# Shaping a nanobody against a group II intron maturase domain

Our target was a bacterial group II intron maturase-specific domain-containing protein.

Target sequence: MSKAALKSMRQKIRTLRVRTRTELSLGEIAKWLNPIINGWLAYYGCYTRSALYGLCRHVNMTLVRWARRKFKPLRQHKIKAMLFLAKIADQYPNLFAHWRAGMIGAFA

Starting nanobody, numbered sequentially like the target: EVQLVESGGGLVQAGGSLRLFCAASGFTLSGLRMAWLRQAPGKRREWVALIGSDGSTNYADSVKDRFTISRDNAKNTVSLQMNSLKPEDTAIYFCARVFANFVVLWGQGTQVTVSS

Folding the sequences together gives this model.
Amino acid sequence: MSKAALKSMRQKIRTLRVRTRTELSLGEIAKWLNPIINGWLAYYGCYTRSALYGLCRHVNMTLVRWARRKFKPLRQHKIKAMLFLAKIADQYPNLFAHWRAGMIGAFA
Amino acid sequence: EVQLVESGGGLVQAGGSLRLFCAASGFTLSGLRMAWLRQAPGKRREWVALIGSDGSTNYADSVKDRFTISRDNAKNTVSLQMNSLKPEDTAIYFCARVFANFVVLWGQGTQVTVSS
Repeated sequence: MSKAALKSMRQKIRTLRVRTRTELSLGEIAKWLNPIINGWLAYYGCYTRSALYGLCRHVNMTLVRWARRKFKPLRQHKIKAMLFLAKIADQYPNLFAHWRAGMIGAFA
Repeated sequence: EVQLVESGGGLVQAGGSLRLFCAASGFTLSGLRMAWLRQAPGKRREWVALIGSDGSTNYADSVKDRFTISRDNAKNTVSLQMNSLKPEDTAIYFCARVFANFVVLWGQGTQVTVSS
């Protein structure tokens, strides 16, 4: 797997400017991003697990930045925003394509 | 203030057992995705065990069939039962709150030392 492919995939998420789309619900963002994430899971699922973990982390941090911009109580509180989304991921593990996948070894 | 606090670590002989506990304060851990990680001296932090929102469990291959993660909703704790301990299990063990594939909150850790 090439460094250029990983850079391109991260750039694809950045160009969508998800963070600024505060008019969308999280469900609408999931509908928008899931085809992209599913493409990554299909492409990298069998042999590039460390790269896949990094891409999934990038998506999660993008959602954290979106939540911080959308919700005033979260704006100054990165950890609180991360916990807010983590609770949603626990309650709705199928909302985003990458949330139910247990990627043991990608933590920290 | 949200917090995780680990306890139950100590010195144990190889082949022995320990039970670690993780107490959550400032939030209820029932139904939350939680994990145990560990870090041996000079090594990177590694995955040990996961308990999912539905109670499903997953383990690293190195501890499978020897360690058991469980949750006690009444005490607001997660525990790790560690059996058949080996010297290579020596590490600081951390309880963690997990958001999909990365940690968002962890405790200070509890030392486990397995002597031969």

Every structure and every change in binding here was computed, not measured, and reflects how a structure prediction model judged each variant's interface.

## The CDR2 edge and Phe99 in CDR3

We began with the nanobody mutation Y59D, and the candidate came out far behind the starting sequence in the prediction. Tyr59 had made no steady contact with the target, yet with aspartate there the model could not place the nanobody with confidence. The contacts did not explain this loss.

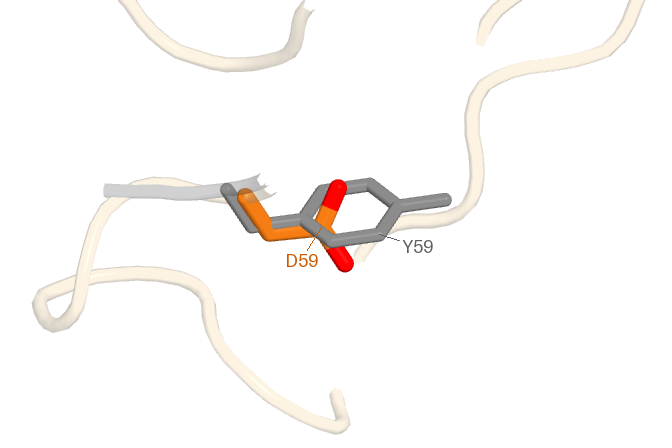
Y59D overlaid on the parent's pose, with the old side chain gray, the new one orange, and no target residue (otherwise blue) near enough to draw. In every panel, a dashed line is a polar contact in that particular model; a bond that most other predictions lack is treated as absent in the text.

Next came N58T+F99I, which sharply reduced predicted binding. The binder's Asn58 had no regular partner, but its Phe99 had rested against the target's Asn60, Leu85, Ala86, Ala89 and Trp99. No reliable pose emerged afterward. Branched isoleucine may have fitted that largely hydrophobic patch less well than a flat ring, though the two mutations were not separated.

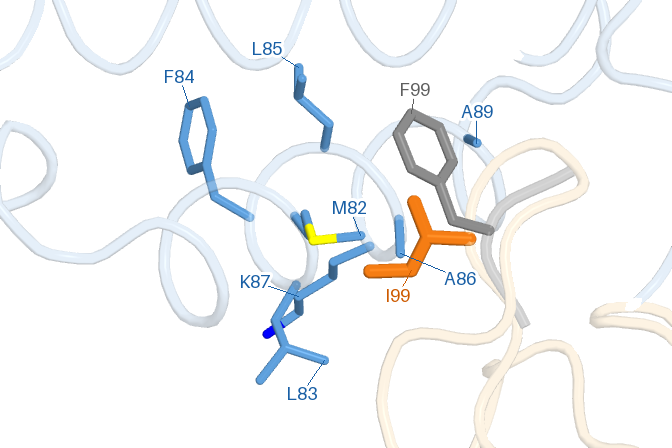
F99I overlaid on the parent's pose, near target residues including Leu85, Ala86 and Ala89.

V98A+F99L also fell far behind in the prediction. It shortened the binder's Val98, which had touched the target's Phe107, and put an aliphatic chain in place of the neighboring ring. Both positions stayed hydrophobic but the placement became uncertain, suggesting that size and shape mattered too.

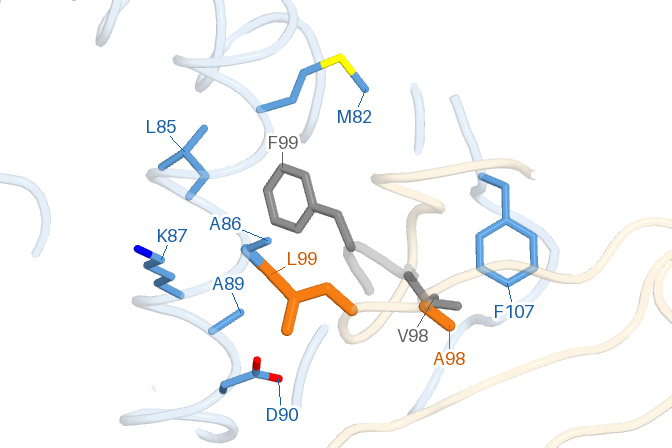
V98A+F99L, with target residues including Leu85, Ala86, Ala89 and Phe107.

With F99Y+V103E, predicted binding dropped steeply. Tyrosine kept the ring but brought a hydroxyl to a mostly nonpolar patch, while glutamate put a charge where the binder's Val103 had met the target's Phe107. Either group could have been costly to bury, and the model found no convincing arrangement.

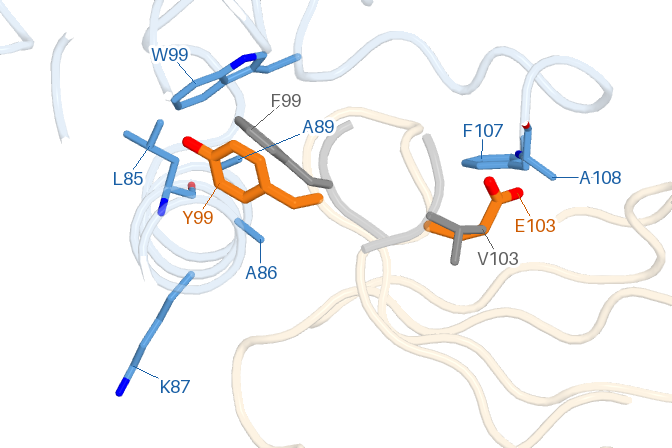
F99Y+V103E overlaid on the parent's pose, near the target's Leu85, Ala89, Trp99 and Phe107.

F99S+F102W came out behind in the prediction, though less severely. Serine removed most of the binder's side chain at 99, and tryptophan enlarged its Phe102, which had lain against the target's Arg57, Asn60, Met61 and Met82. With no dependable pose, we could not tell whether the larger ring offered any compensation.

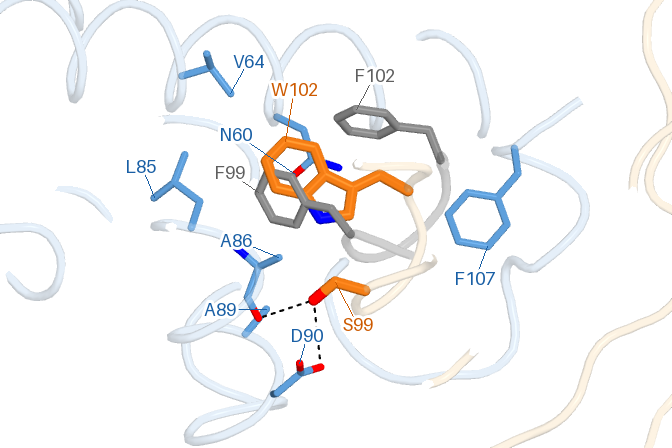
F99S+F102W, with target residues including Asn60, Val64, Leu85 and Ala86.

## Around the target's Asp90

The candidate S53Y+R97N greatly reduced predicted binding. Both original binder residues had engaged the target's Asp90: Ser53 hydrogen-bonded to its backbone, and Arg97 formed a salt bridge with it while also bonding to the backbone of the target's Ala86. Asparagine lacked arginine's reach and charge, and tyrosine may have crowded the site, but the new pose was too uncertain to say.

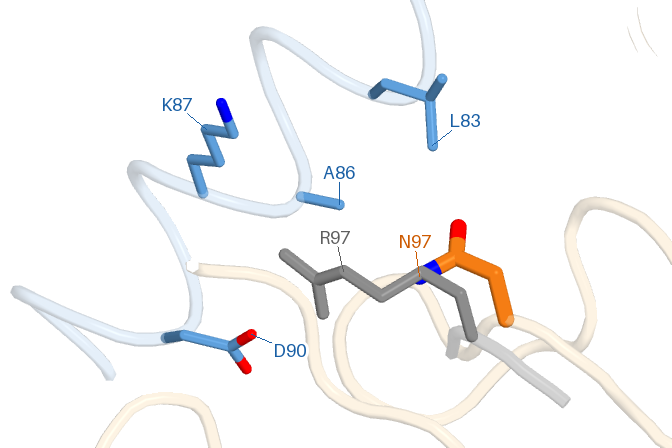
R97N beside the target's Leu83, Ala86, Lys87 and Asp90.

L32D+R97K likewise landed far behind in the prediction. The binder's Leu32 had only grazed the target's Lys87 and Asp90, and an aspartate there might have repelled the latter. Lysine kept the charge at 97 but lacked arginine's broad hydrogen-bonding group. Again the complex could not be modelled confidently.

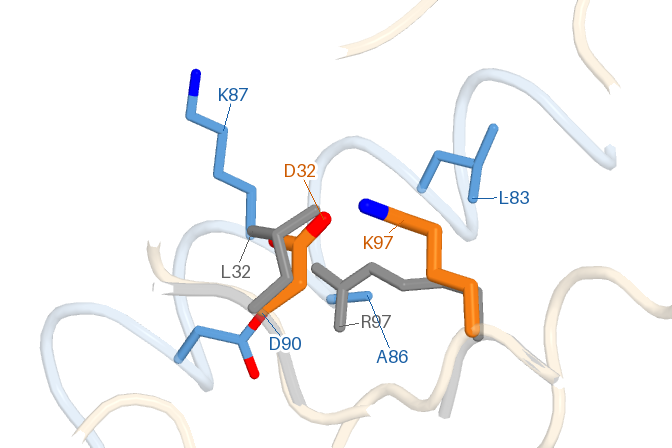
L32D+R97K overlaid on the parent's pose, with the target's Leu83, Ala86, Lys87 and Asp90.

For L32Y+A100L, predicted binding was essentially unchanged. The binder's Ala100 had touched the target's Trp99, and leucine reached Asn60 and Leu85 on the target as well, while the new Tyr32 found no steady partner. The nanobody also sat differently, so these contacts were not simple additions to the old interface. The starting design remained the parent sequence.

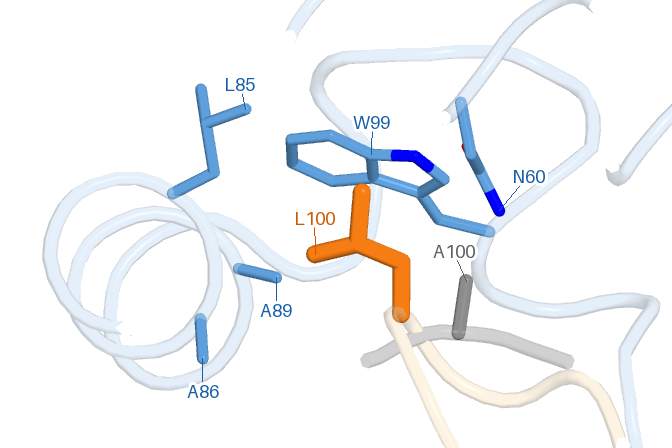
A100L, with target residues including Asn60, Leu85 and Trp99.

## CDR3 and the target's loop around Phe107

L50I+F102M came out ahead in the prediction and became the parent sequence. The binder's Leu50 had lacked a steady contact, whereas Ile50 met the target's Ile104. The binder's Met102 kept the old ring's contacts with the target's Arg57, Asn60 and Met61, giving up Met82. The added hydrophobic contact, methionine's flexibility, or both could have helped.

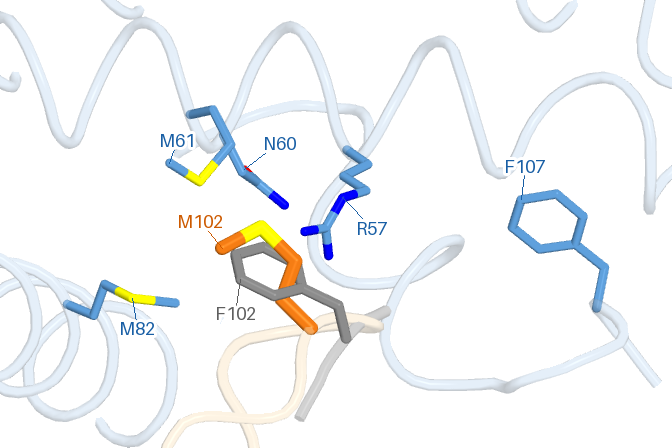
F102M among the target's Arg57, Asn60, Met61, Met82 and Phe107.

On that background, F99V alone cut predicted binding drastically. The binder's Phe99 had still occupied its patch by the target's Leu85 and Trp99, and valine left no trustworthy pose. This time the position was isolated, supporting the idea that a small branched side chain could not fill the ring's space.

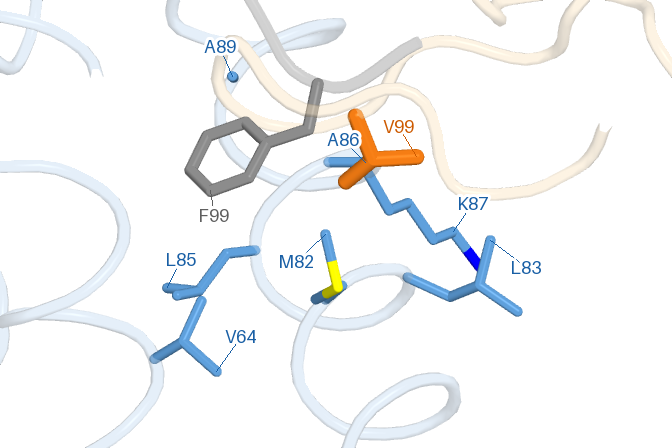
F99V overlaid on the parent's pose, near target residues including Val64, Leu85, Ala86 and Ala89.

V98Q+N101F improved predicted binding, and both mutations were carried forward. In the parent sequence, Val98 had only brushed the target's Ala86; glutamine hydrogen-bonded to the target's backbone at Gly102 and lay against its Met103 and Phe107. The binder's Asn101 had bonded to the backbone of the target's Tyr53. Phenylalanine instead nestled among the target's Tyr53, Cys56, Arg57, His98, Ala101, Gly102 and Ala106, with its backbone bonding to Arg57 and Gly102. A polar group meeting backbone and a ring filling a hollow both made chemical sense, but neither could take sole credit.

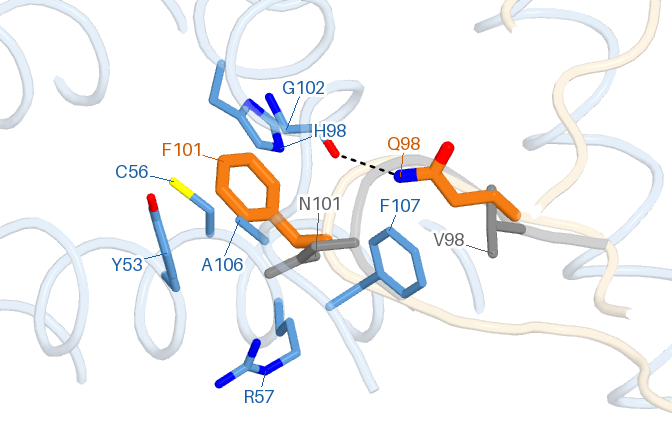
V98Q+N101F, with target residues including Tyr53, Cys56, His98, Gly102 and Phe107.

Then Q98V+F101G put the candidate far behind its parent in the prediction. The binder's Val98 made no lasting contact, and its Gly101 merely skimmed the target's Met103 and Phe107. Losing the glutamine's hydrogen bond together with the ring's packing probably accounted for the drop.

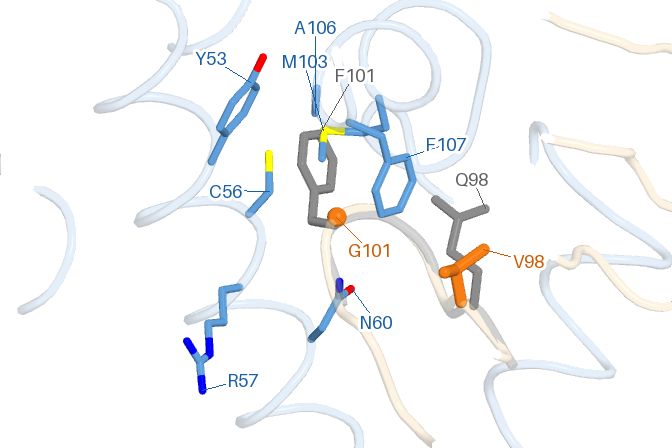
Q98V+F101G, with target residues including Tyr53, Cys56, Met103 and Phe107.

## CDR1, CDR3 and the target's helix from Ile79 to Asp90

Predicted binding was much reduced by R97H+V103S. Histidine touched the target's Leu83 and Ala86 but lost arginine's salt bridge to Asp90. Serine gave up valine's contact with the target's Phe107, which also lost the binder's Leu37, Trp47 and Ile50 as partners. Either the charge pair or this hydrophobic cluster could have been the greater loss.

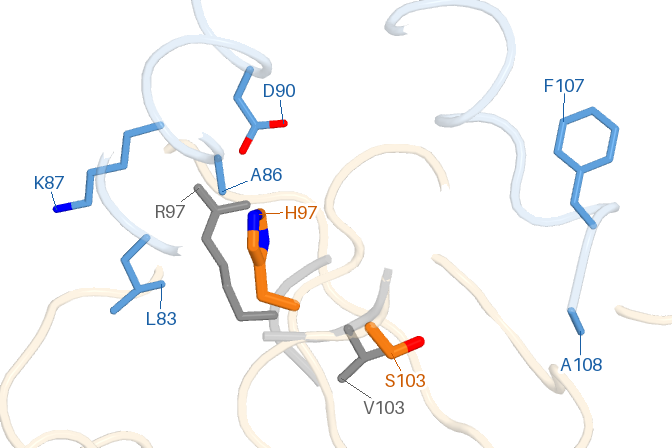
R97H+V103S, with target residues including Leu83, Ala86, Asp90 and Phe107.

L32K+F99V trailed far behind in the prediction. The binder's Leu32 had been in only glancing contact with the target's Asp90, while its Phe99 had been well packed, and the candidate had no reliable placement. Since F99V had already been damaging alone, we learned little about the lysine.

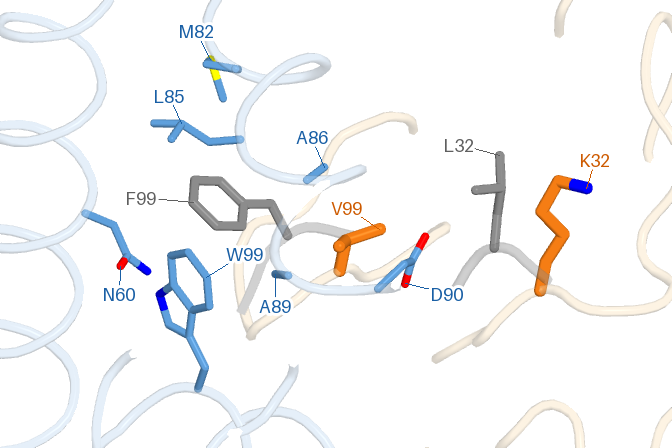
L32K+F99V, with target residues including Asn60, Leu85, Asp90 and Trp99.

L32A by itself improved predicted binding and gave us a new parent sequence. Alanine, like leucine, hardly reached the target's Asp90. The changes lay elsewhere: the binder's Val2 gained contact with the target's Ile79, and its Phe27 and Arg97 with the target's Leu83, while its Val103 left the target's Phe107. The smaller side chain may have let the nanobody settle against the helix.

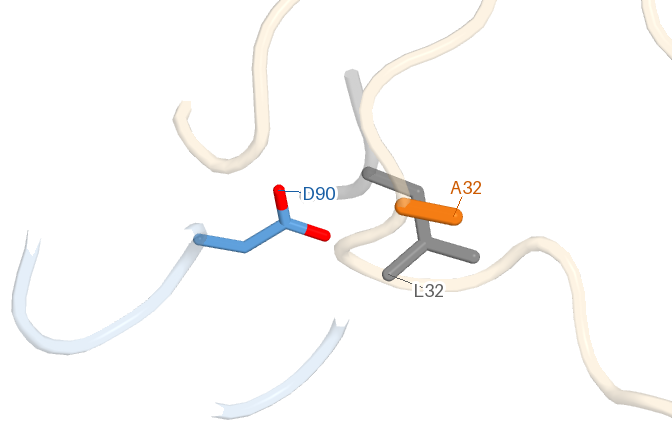
L32A beside the target's Asp90.

R97Y+Q98I came out far behind in the prediction. Tyrosine still lay against the target's Leu83 and Ala86, but offered Asp90 a hydrogen bond in place of a salt bridge. Isoleucine lost glutamine's bonds to the target's backbone, by then at both Gly102 and Met103, and only grazed Ala86 and Asp90. Hydrophobic bulk seemed a poor substitute for those polar interactions.

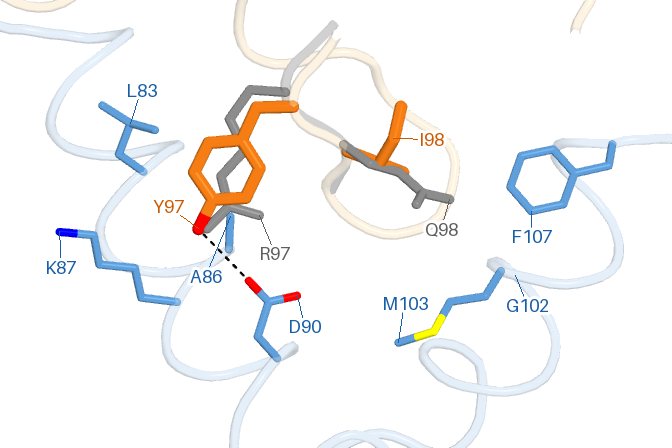
R97Y+Q98I, with target residues including Leu83, Asp90, Gly102 and Met103.

With F99L+F101V, predicted binding fell heavily. Leucine kept most of the old ring's contacts and gained a backbone hydrogen bond to the target's Asn60, but no longer reached its Ala89. Valine touched only the target's Tyr53 and Phe107, losing most of what the binder's Phe101 had held. The smaller side chains probably underfilled one site or both.

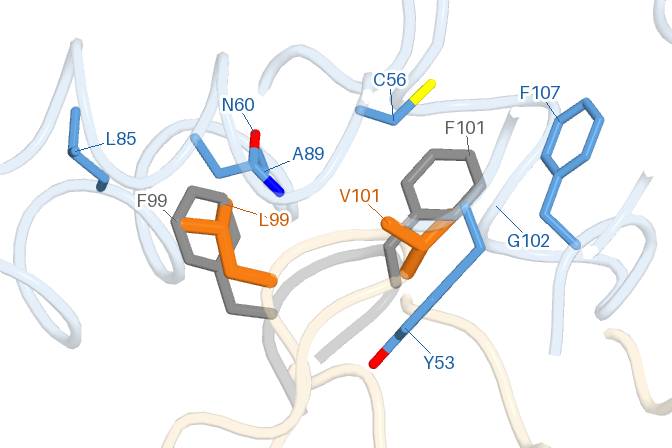
F99L+F101V, with target residues including Tyr53, Asn60, Leu85, Ala89 and Phe107.

R97K, now on its own, strongly reduced predicted binding. Arginine had lain against the target's Leu83 and Ala86 and paired with Asp90, whereas lysine held no steady contact. The pose shifted, and the binder's Val2, Phe27 and Arg33 lost interactions too. Positive charge alone was apparently insufficient without arginine's reach and geometry.

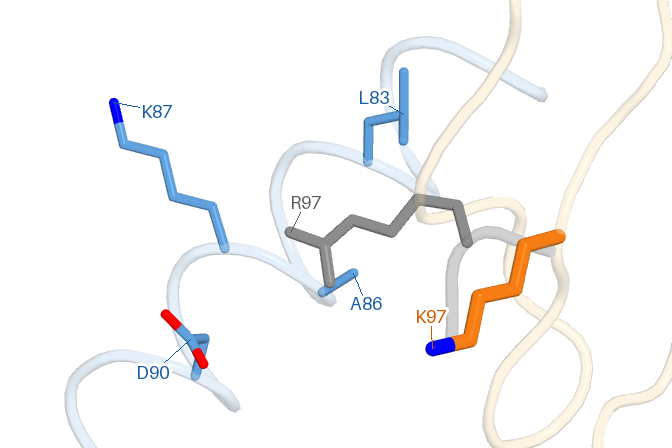
R97K beside the target's Leu83, Ala86, Lys87 and Asp90.

## The interface as a whole

The best design carried L32A+L50I+V98Q+N101F+F102M and came out far ahead of the start in the prediction, with a confidently modelled interface.

Final sequence: EVQLVESGGGLVQAGGSLRLFCAASGFTLSGARMAWLRQAPGKRREWVAIIGSDGSTNYADSVKDRFTISRDNAKNTVSLQMNSLKPEDTAIYFCARQFAFMVVLWGQGTQVTVSS

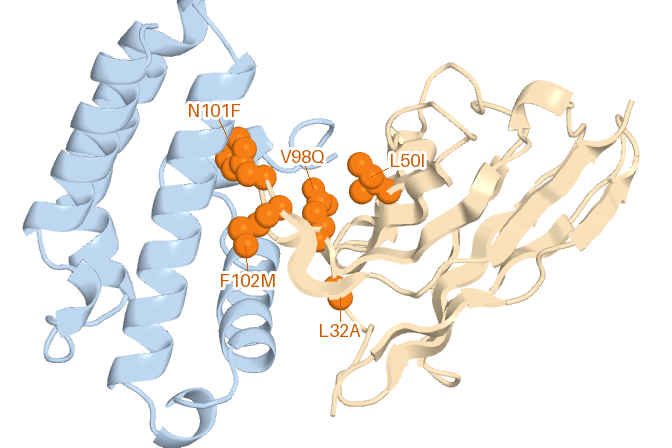
The final complex, with the target pale blue, the binder pale orange and the side chains that differ from the start as orange spheres.

So what did this target want? The predictions favored a CDR3 with phenylalanine at 99, against the target's Leu85, Ala86, Ala89 and Trp99, and arginine at 97, paired with the target's Asp90. Single mutations supported both. They also favored the binder's Gln98 and Phe101, tested only as a pair, with the amide bonding to the target's backbone and the ring lying beside its Tyr53, Cys56 and His98.

Around that core, the predictions preferred a small alanine at binder position 32, and Ile50 together with Met102. The binder's hydrophobic Leu37, Trp47 and Ile50 covered the target's loop from Ile104 to Ala108, while its Arg33 and Ser53 added hydrogen bonds at the target's Asp90.

The changes to avoid, by these predictions, were shrinking either CDR3 phenylalanine, replacing Arg97 even with lysine, and putting aspartate in place of the binder's Tyr59, despite its lack of steady contacts. Tyrosine at binder position 99 and polar residues at 103 also appeared only in losing candidates, though always alongside another mutation.